A glutamate projects from a helix of the target, its charged tip standing out among small and nonpolar neighbours, close to the strand that begins the chain. The target is an Activator of Hsp90 ATPase homologue 1/2-like C-terminal domain-containing protein from Microbacteriaceae, and the design set against it is a 63-residue minibinder.

Target sequence: MTAVLTVRRRIAASADRLFDAWLDPRALAVWMRRDGSAESAATVDPRVGGAFTITMNDPQGAFVHGGTYTVIDRPHRLEFTWRSDATHQTDSVVRVSFEPDGDATVVEVRHERLPDALAVELHTGGWTEILSGFARRYDEEAA

Starting binder: NLFGPRFHVRIVENGDTVTLTLDEDGEITQEAEQKSDSLEAFLDLIRRTQELFARILERHFGR

A model of the two together, with the target as the first chain:
Amino acid sequence: MTAVLTVRRRIAASADRLFDAWLDPRALAVWMRRDGSAESAATVDPRVGGAFTITMNDPQGAFVHGGTYTVIDRPHRLEFTWRSDATHQTDSVVRVSFEPDGDATVVEVRHERLPDALAVELHTGGWTEILSGFARRYDEEAA
Amino acid sequence: NLFGPRFHVRIVENGDTVTLTLDEDGEITQEAEQKSDSLEAFLDLIRRTQELFARILERHFGR
Repeated sequence: MTAVLTVRRRIAASADRLFDAWLDPRALAVWMRRDGSAESAATVDPRVGGAFTITMNDPQGAFVHGGTYTVIDRPHRLEFTWRSDATHQTDSVVRVSFEPDGDATVVEVRHERLPDALAVELHTGGWTEILSGFARRYDEEAA
Repeated sequence: NLFGPRFHVRIVENGDTVTLTLDEDGEITQEAEQKSDSLEAFLDLIRRTQELFARILERHFGR
């Protein structure tokens, strides 16, 4: 079984600004988390072949995610592997695109090679929550 | 100006594919293609994918 999910969000901000927030460990600590969680901890080596770690501090405990950047095409596209307990400690692939749309950007997260249906369910929910929080923090037109 | 997320899930099993999409207008569409020789397995994949999609909608989109 192989699975792909996609989550998309239009955000009133530049592709440059949104892209840079995906490689900045201080930004990631603030936005790469689920609703109701404390700030994450992030380490980032922002180069192709560089590693990252993101520890999400959810109410039920700390959950470690890690991977390696495989494409860094600023400000258009970012690709990296993604490994956690929810992927059964196997590499999955995340592809993020940042497509300009006037003064806004359409951000698309495509998550591939997920190991089973539960991983698809967890990551679809997770990315939906995380991208909603990202949009709330970065959308320049949000009230 | 909150723009709701669009998402889709595509499951591939034994060459068979099922895709379920929530579009920008809140409409749900399904595409499925059988490439395996088992209709029973293909229909089971559709059912399991629909159940997964329904759980995501209920849990994260209030539907």

All structures and binding outcomes here are computational estimates, and none has been measured. Each mutant is made from the incumbent, the best design so far, and compared with it.

We begin with F61L, which replaces Phe61 in the binder's helix. The starting design cannot be placed reliably on the target, so we do not know what any of its residues touch. Per the model, F61L probably impairs recognition of the target. Leucine stays hydrophobic while giving up the aromatic ring, but the mutant's placement is uncertain too, and no contact explains the result.

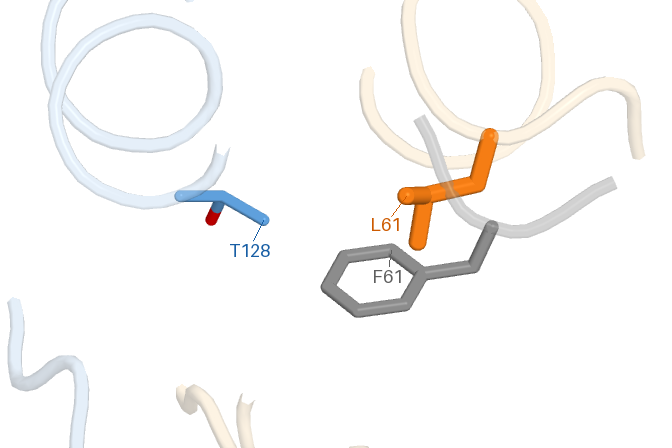
F61L near target Thr128, with the old side chain in gray, the new one in orange and the target's residues in blue. In every panel, a dashed line is a polar contact in that particular model; the description keeps to bonds found in a majority of the models.

F61D puts a negative charge at the same position. In this mutant, the predicted bond with the target is weaker than in the incumbent. Again no dependable pose emerges. Both replacements are smaller than phenylalanine, so its bulk may be useful here.

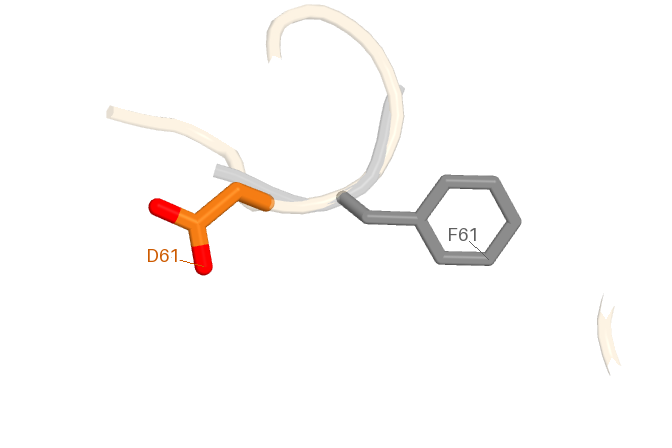
F61D, with the old binder laid onto the new pose and no target residue close enough to draw.

L52Y exchanges Leu52, another binder helix residue with unknown partners, for tyrosine. The model suggests that this leaves affinity lower than before. The larger ring may be hard to accommodate, though there is no trustworthy complex in which to check.

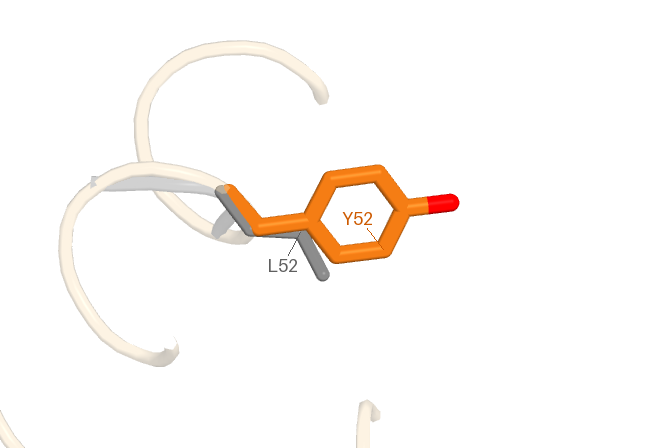
L52Y, with the old binder overlaid on the new pose and no target residue nearby.

E24R reverses the charge of Glu24, in a binder loop whose contacts are likewise unassigned. Per the model, the edit probably harms recognition. The binding geometry remains unresolved, and so does the cause.

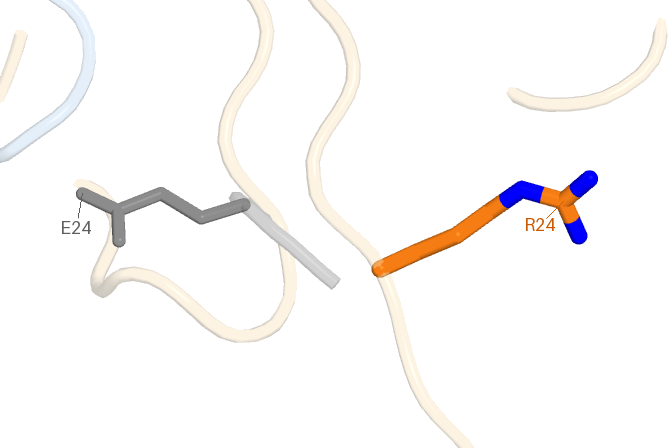
E24R, with the old binder superposed on the new pose and the target out of range.

P5Q replaces Pro5, at the start of the binder's first strand and without known partners, with a flexible, polar glutamine. The computed bond is weaker than the incumbent's. This mutant has no settled position either, so contacts offer no explanation.

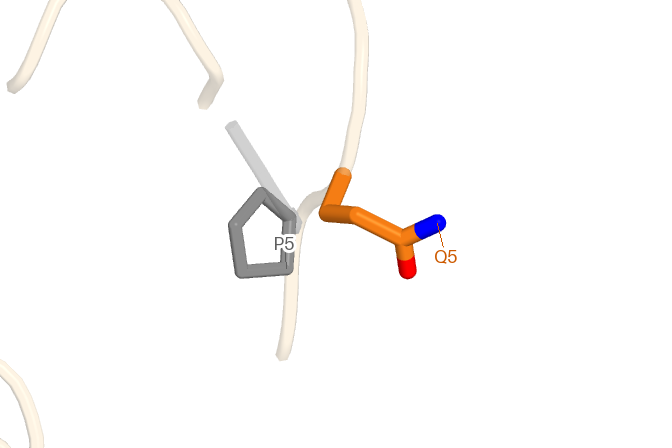
P5Q, with the old binder laid over the new pose and no target residue in reach.

L52H returns to binder Leu52 with a polar ring, smaller than tyrosine's. The model suggests that affinity falls. The pose is still uncertain, but both substitutions hint that this position prefers an aliphatic side chain. The starting design remains the incumbent.

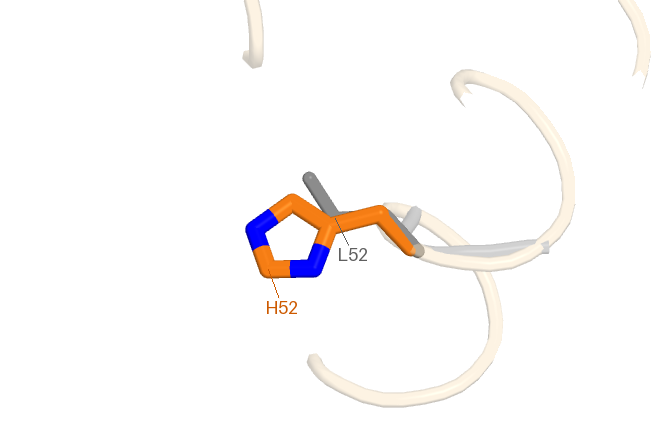
L52H, with the old binder aligned to the new pose and no target residue near enough to show.

R6S shortens Arg6 in the binder's first strand, also without assignable contacts, to serine. Per the model, R6S probably enhances recognition by a large margin. A credible complex now appears, in which the backbone of Ser6 hydrogen bonds to the backbone of target Arg8, as neighbouring strands do in a sheet. Such pairing puts side chains next to each other, so the old arginine may have repelled or crowded the target's. R6S is carried forward.

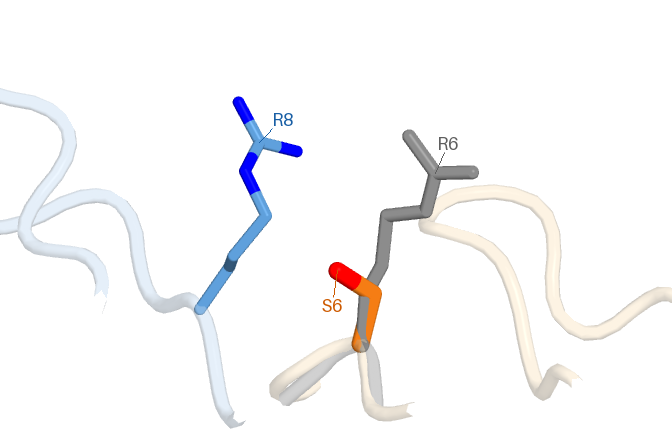
R6S beside target Arg8.

H8S changes binder His8, which pairs with the backbone of target Thr6 and also hydrogen bonds to and rests against that residue. In the H8S mutant, the modelled bond with the target is stronger than in the incumbent. Ser8 retains only the backbone pairing, so the contacts alone do not explain the gain. Perhaps removing the ring lets the strands settle together more easily. The incumbent becomes R6S/H8S.

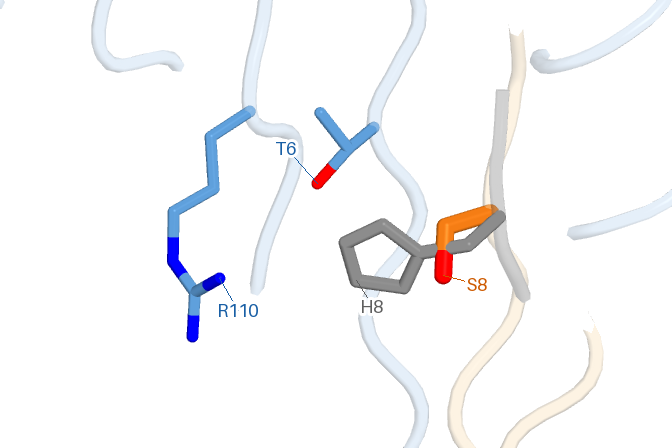
H8S with target Thr6 and Arg110.

V12A trims binder Val12, farther along the strand, whose backbone hydrogen bonds to that of target Thr2. The model suggests that affinity stays about where it was. Ala12 keeps the pairing, and elsewhere binder Pro5 comes against target Thr128. The valine side chain apparently contributes little, but with no gain the edit is not kept.

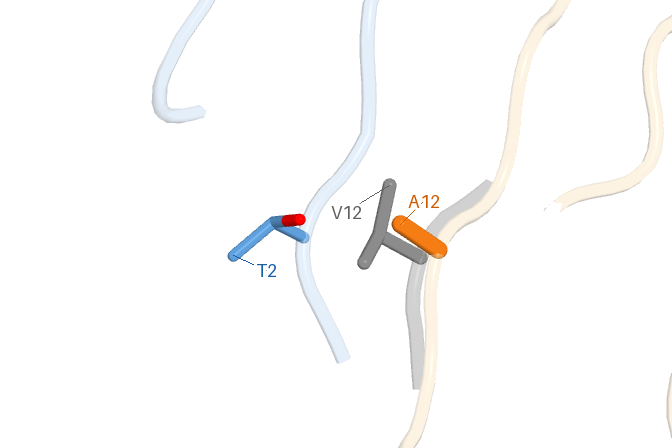
V12A opposite target Thr2.

R10N removes the charge of binder Arg10, the backbone partner of target Val4. Per the model, recognition is probably left intact. Asn10 pairs in the same way, presumably because a main-chain hydrogen bond needs neither the length nor the charge of arginine. The incumbent stands.

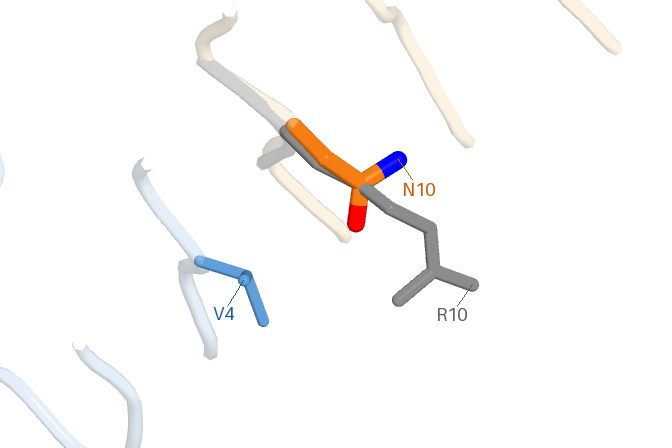
R10N opposite target Val4.

H60I alters His60 in the binder's helix, which lies against target Gly125. The mutant is predicted to bind more strongly than the incumbent. Ile60 touches both Gly125 and Thr128 of the target, and binder Arg59 now leans on target Glu121. Binder Pro5 shifts from target Arg9 to Thr128, while binder Phe61 loses its contact with that threonine. Glycine leaves an open patch on a helix, which a nonpolar, branched side chain probably covers better than a polar ring. The incumbent is now R6S/H8S/H60I.

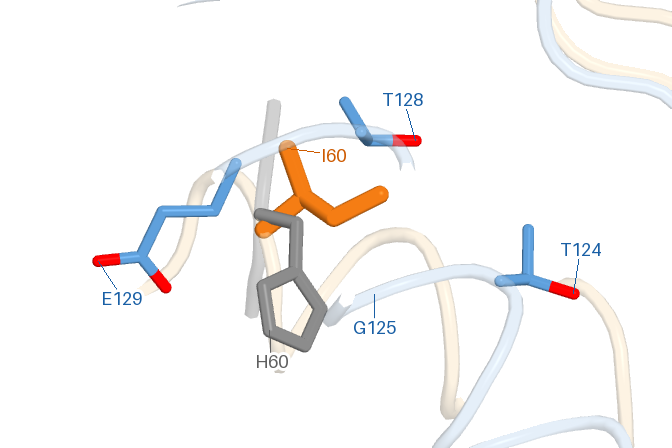
H60I among target Thr124, Gly125, Thr128 and Glu129.

V12E places an acid at binder Val12, still paired with target Thr2. The model suggests that this leaves affinity essentially unchanged. Glu12 maintains the backbone link and finds no new partner, as we would expect if its charge faces solvent. Valine stays.

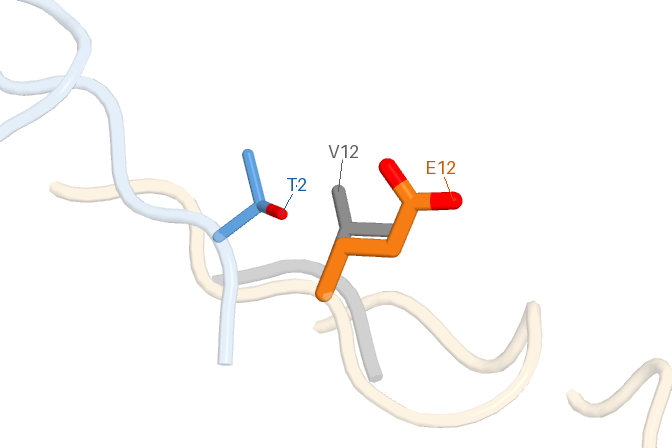
V12E beside target Thr2.

L52Y is now made in the present incumbent, where binder Leu52 nestles against Ala117, Val120 and Glu121 of the target helix. Per the model, the edit probably impairs recognition severely. Tyr52 touches the same residues and adds hydrogen bonding to the backbone of Ala117 and Glu121, but binder Val9 loses contact with target Val120. A rigid ring may disturb the packing where the binder's helix and strand meet the target, which would also fit the earlier tyrosine and histidine results. Added hydrogen bonds need not compensate for a poorer fit, and leucine is retained.

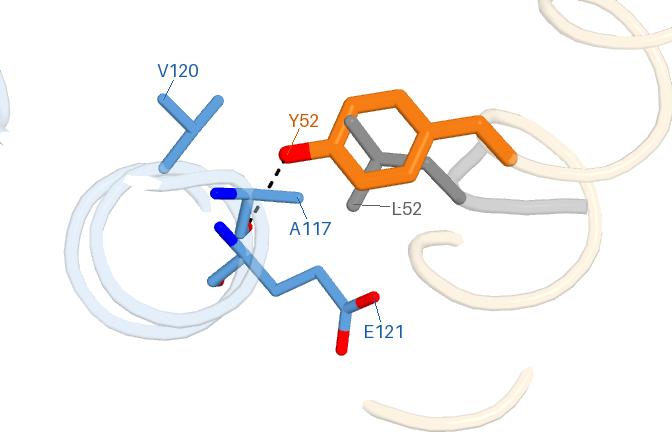
L52Y with target Ala117, Val120 and Glu121.

S8D adds a negative charge at binder Ser8, the backbone partner of target Thr6. In this mutant, the computed bond is about as strong as in the incumbent. Asp8 keeps the pairing and forms a salt bridge with target Arg8, to which binder Ser6 also gains a hydrogen bond. These attractions may only repay the cost of stripping water from the charged groups. The edit is not adopted.

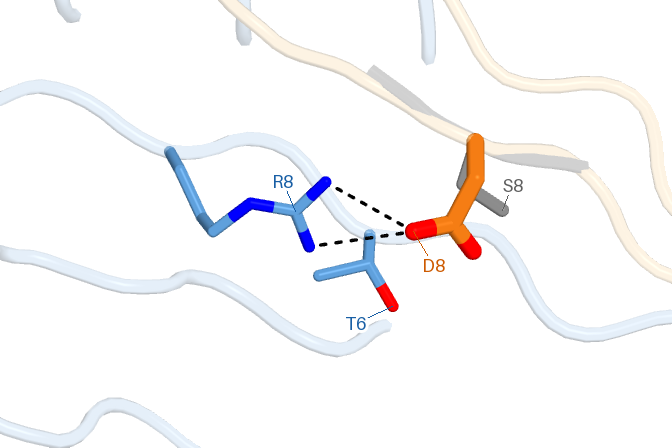
S8D with target Thr6 and Arg8.

P5L replaces binder Pro5, which currently rests on target Thr128. The model suggests that P5L leaves affinity higher than before. Leu5 contacts target Arg9 as well as Thr128, and binder Gly4 gains backbone hydrogen bonding with target Arg10, extending the strand pairing. Proline restricts the backbone, so its removal may allow that extension. Yet glutamine ranks below proline in the starting design, which suggests that leucine's nonpolar packing, or the edits already present, also matter. P5L joins the incumbent.

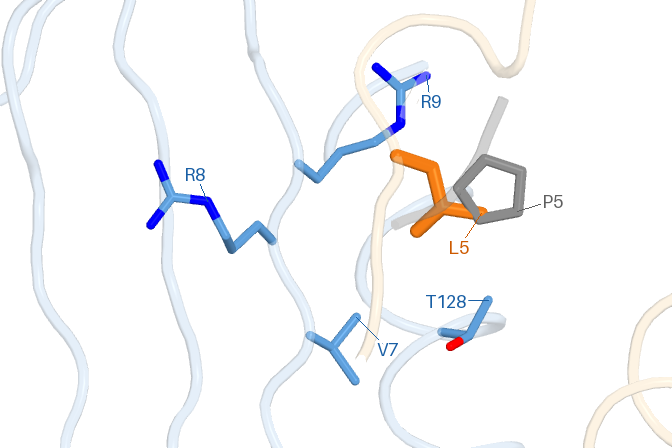
P5L with target Val7, Arg8, Arg9 and Thr128.

V12R brings a long, positive side chain to binder Val12, across from target Thr2. Per the model, recognition is probably preserved. The backbone pairing persists, while binder Arg10 now lies near the similarly charged target Arg110 at no evident net cost. Alanine, glutamate and arginine all rank with valine, so position 12 seems to work through its main chain. The incumbent is unchanged.

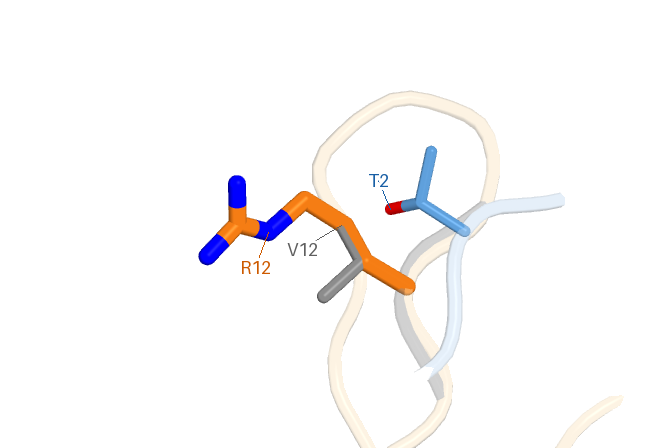
V12R across from target Thr2.

R10W puts a large aromatic group in place of binder Arg10, paired with target Val4. The predicted bond roughly matches the incumbent's. Trp10 keeps the backbone link and also lies against Val4, but this contact may be too exposed to add much. Arginine stays.

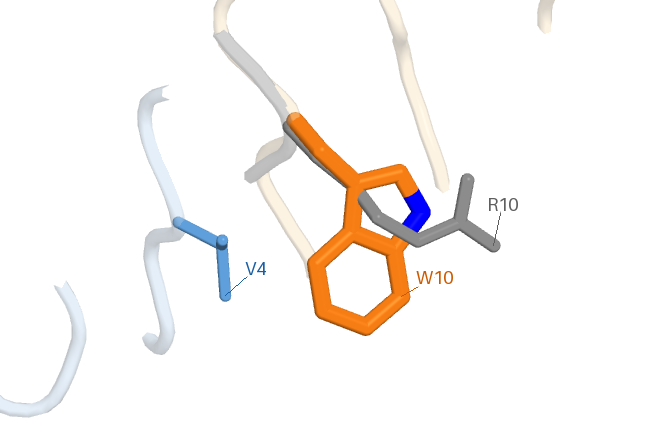
R10W beside target Val4.

I60V shortens binder Ile60, which covers target Gly125 and Thr128. The model suggests that affinity remains about level. Val60 reaches only Thr128, so a branched, nonpolar contact with the threonine may matter more than covering the glycine. Isoleucine is kept.

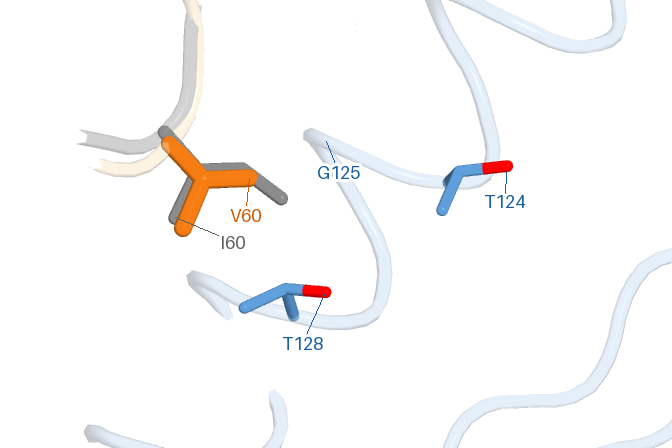
I60V with target Thr124, Gly125 and Thr128.

F7I removes the ring of Phe7 in the binder's strand, which sits against target Val7 and Thr124. Per the model, F7I probably leaves recognition intact. Ile7 only grazes target Thr6, Thr124 and Thr128, so the contacts do not readily explain this tolerance. The surrounding backbone pairing may be enough to hold the strand. Phenylalanine remains.

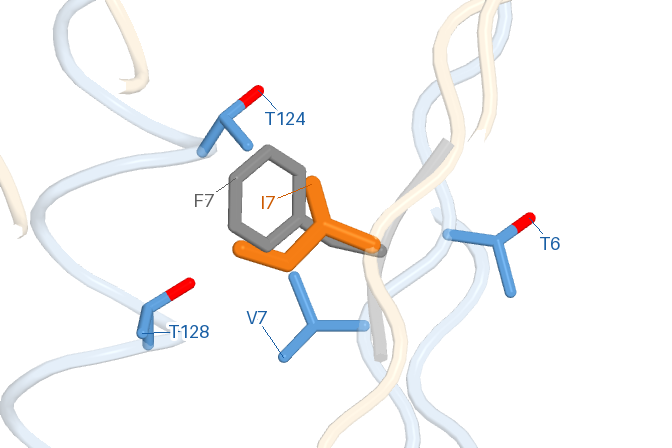
F7I with target Thr6, Val7, Thr124 and Thr128.

The best design of the series is P5L/R6S/H8S/H60I, which ranks far above the start and has a confidently predicted interface.

Its sequence: NLFGLSFSVRIVENGDTVTLTLDEDGEITQEAEQKSDSLEAFLDLIRRTQELFARILERIFGR

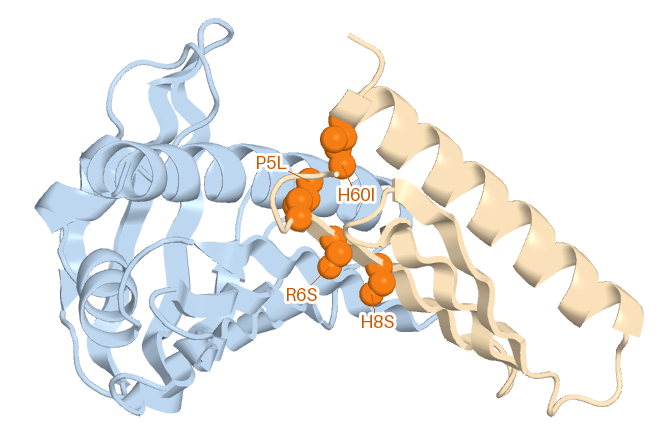
The whole final complex, with the target in pale blue, the binder in pale orange and the side chains that differ from the start as orange spheres.

For this target, the predictions favor a binder that lays a strand antiparallel to the target's opening strand. Binder Gly4, Ser6, Ser8, Arg10 and Val12 pair through the backbone with target Arg10, Arg8, Thr6, Val4 and Thr2, respectively. Short side chains suit the middle of this run: serine is strongly favored over arginine at binder position 6, and serine or aspartate over histidine at 8. Positions 10 and 12 accept every side chain tried.

The intervening binder residues supply packing. Leucine is favored at position 5, against target Arg9 and Thr128, and either phenylalanine or isoleucine serves at 7. Binder Val9 meets target Val120, and binder Ile11 meets target Met1 and Ala3, though no mutant tests these two positions.

On the binder's helix, the predictions favor leucine at 52, against target Ala117, Val120 and Glu121, and isoleucine or valine at 60, against target Thr128. The target's projecting glutamate, Glu121, forms salt bridges with binder Arg55 and Arg59 and is flanked by binder Ile56, an arrangement also left untested. The clearest things to avoid in the binder are arginine at 6 and a ring at 52, followed by histidine at 8 or 60 and proline at 5. Glutamine at 5, arginine at 24 and leucine or aspartate at 61 are disfavored too, although that evidence comes only from designs whose placement is uncertain.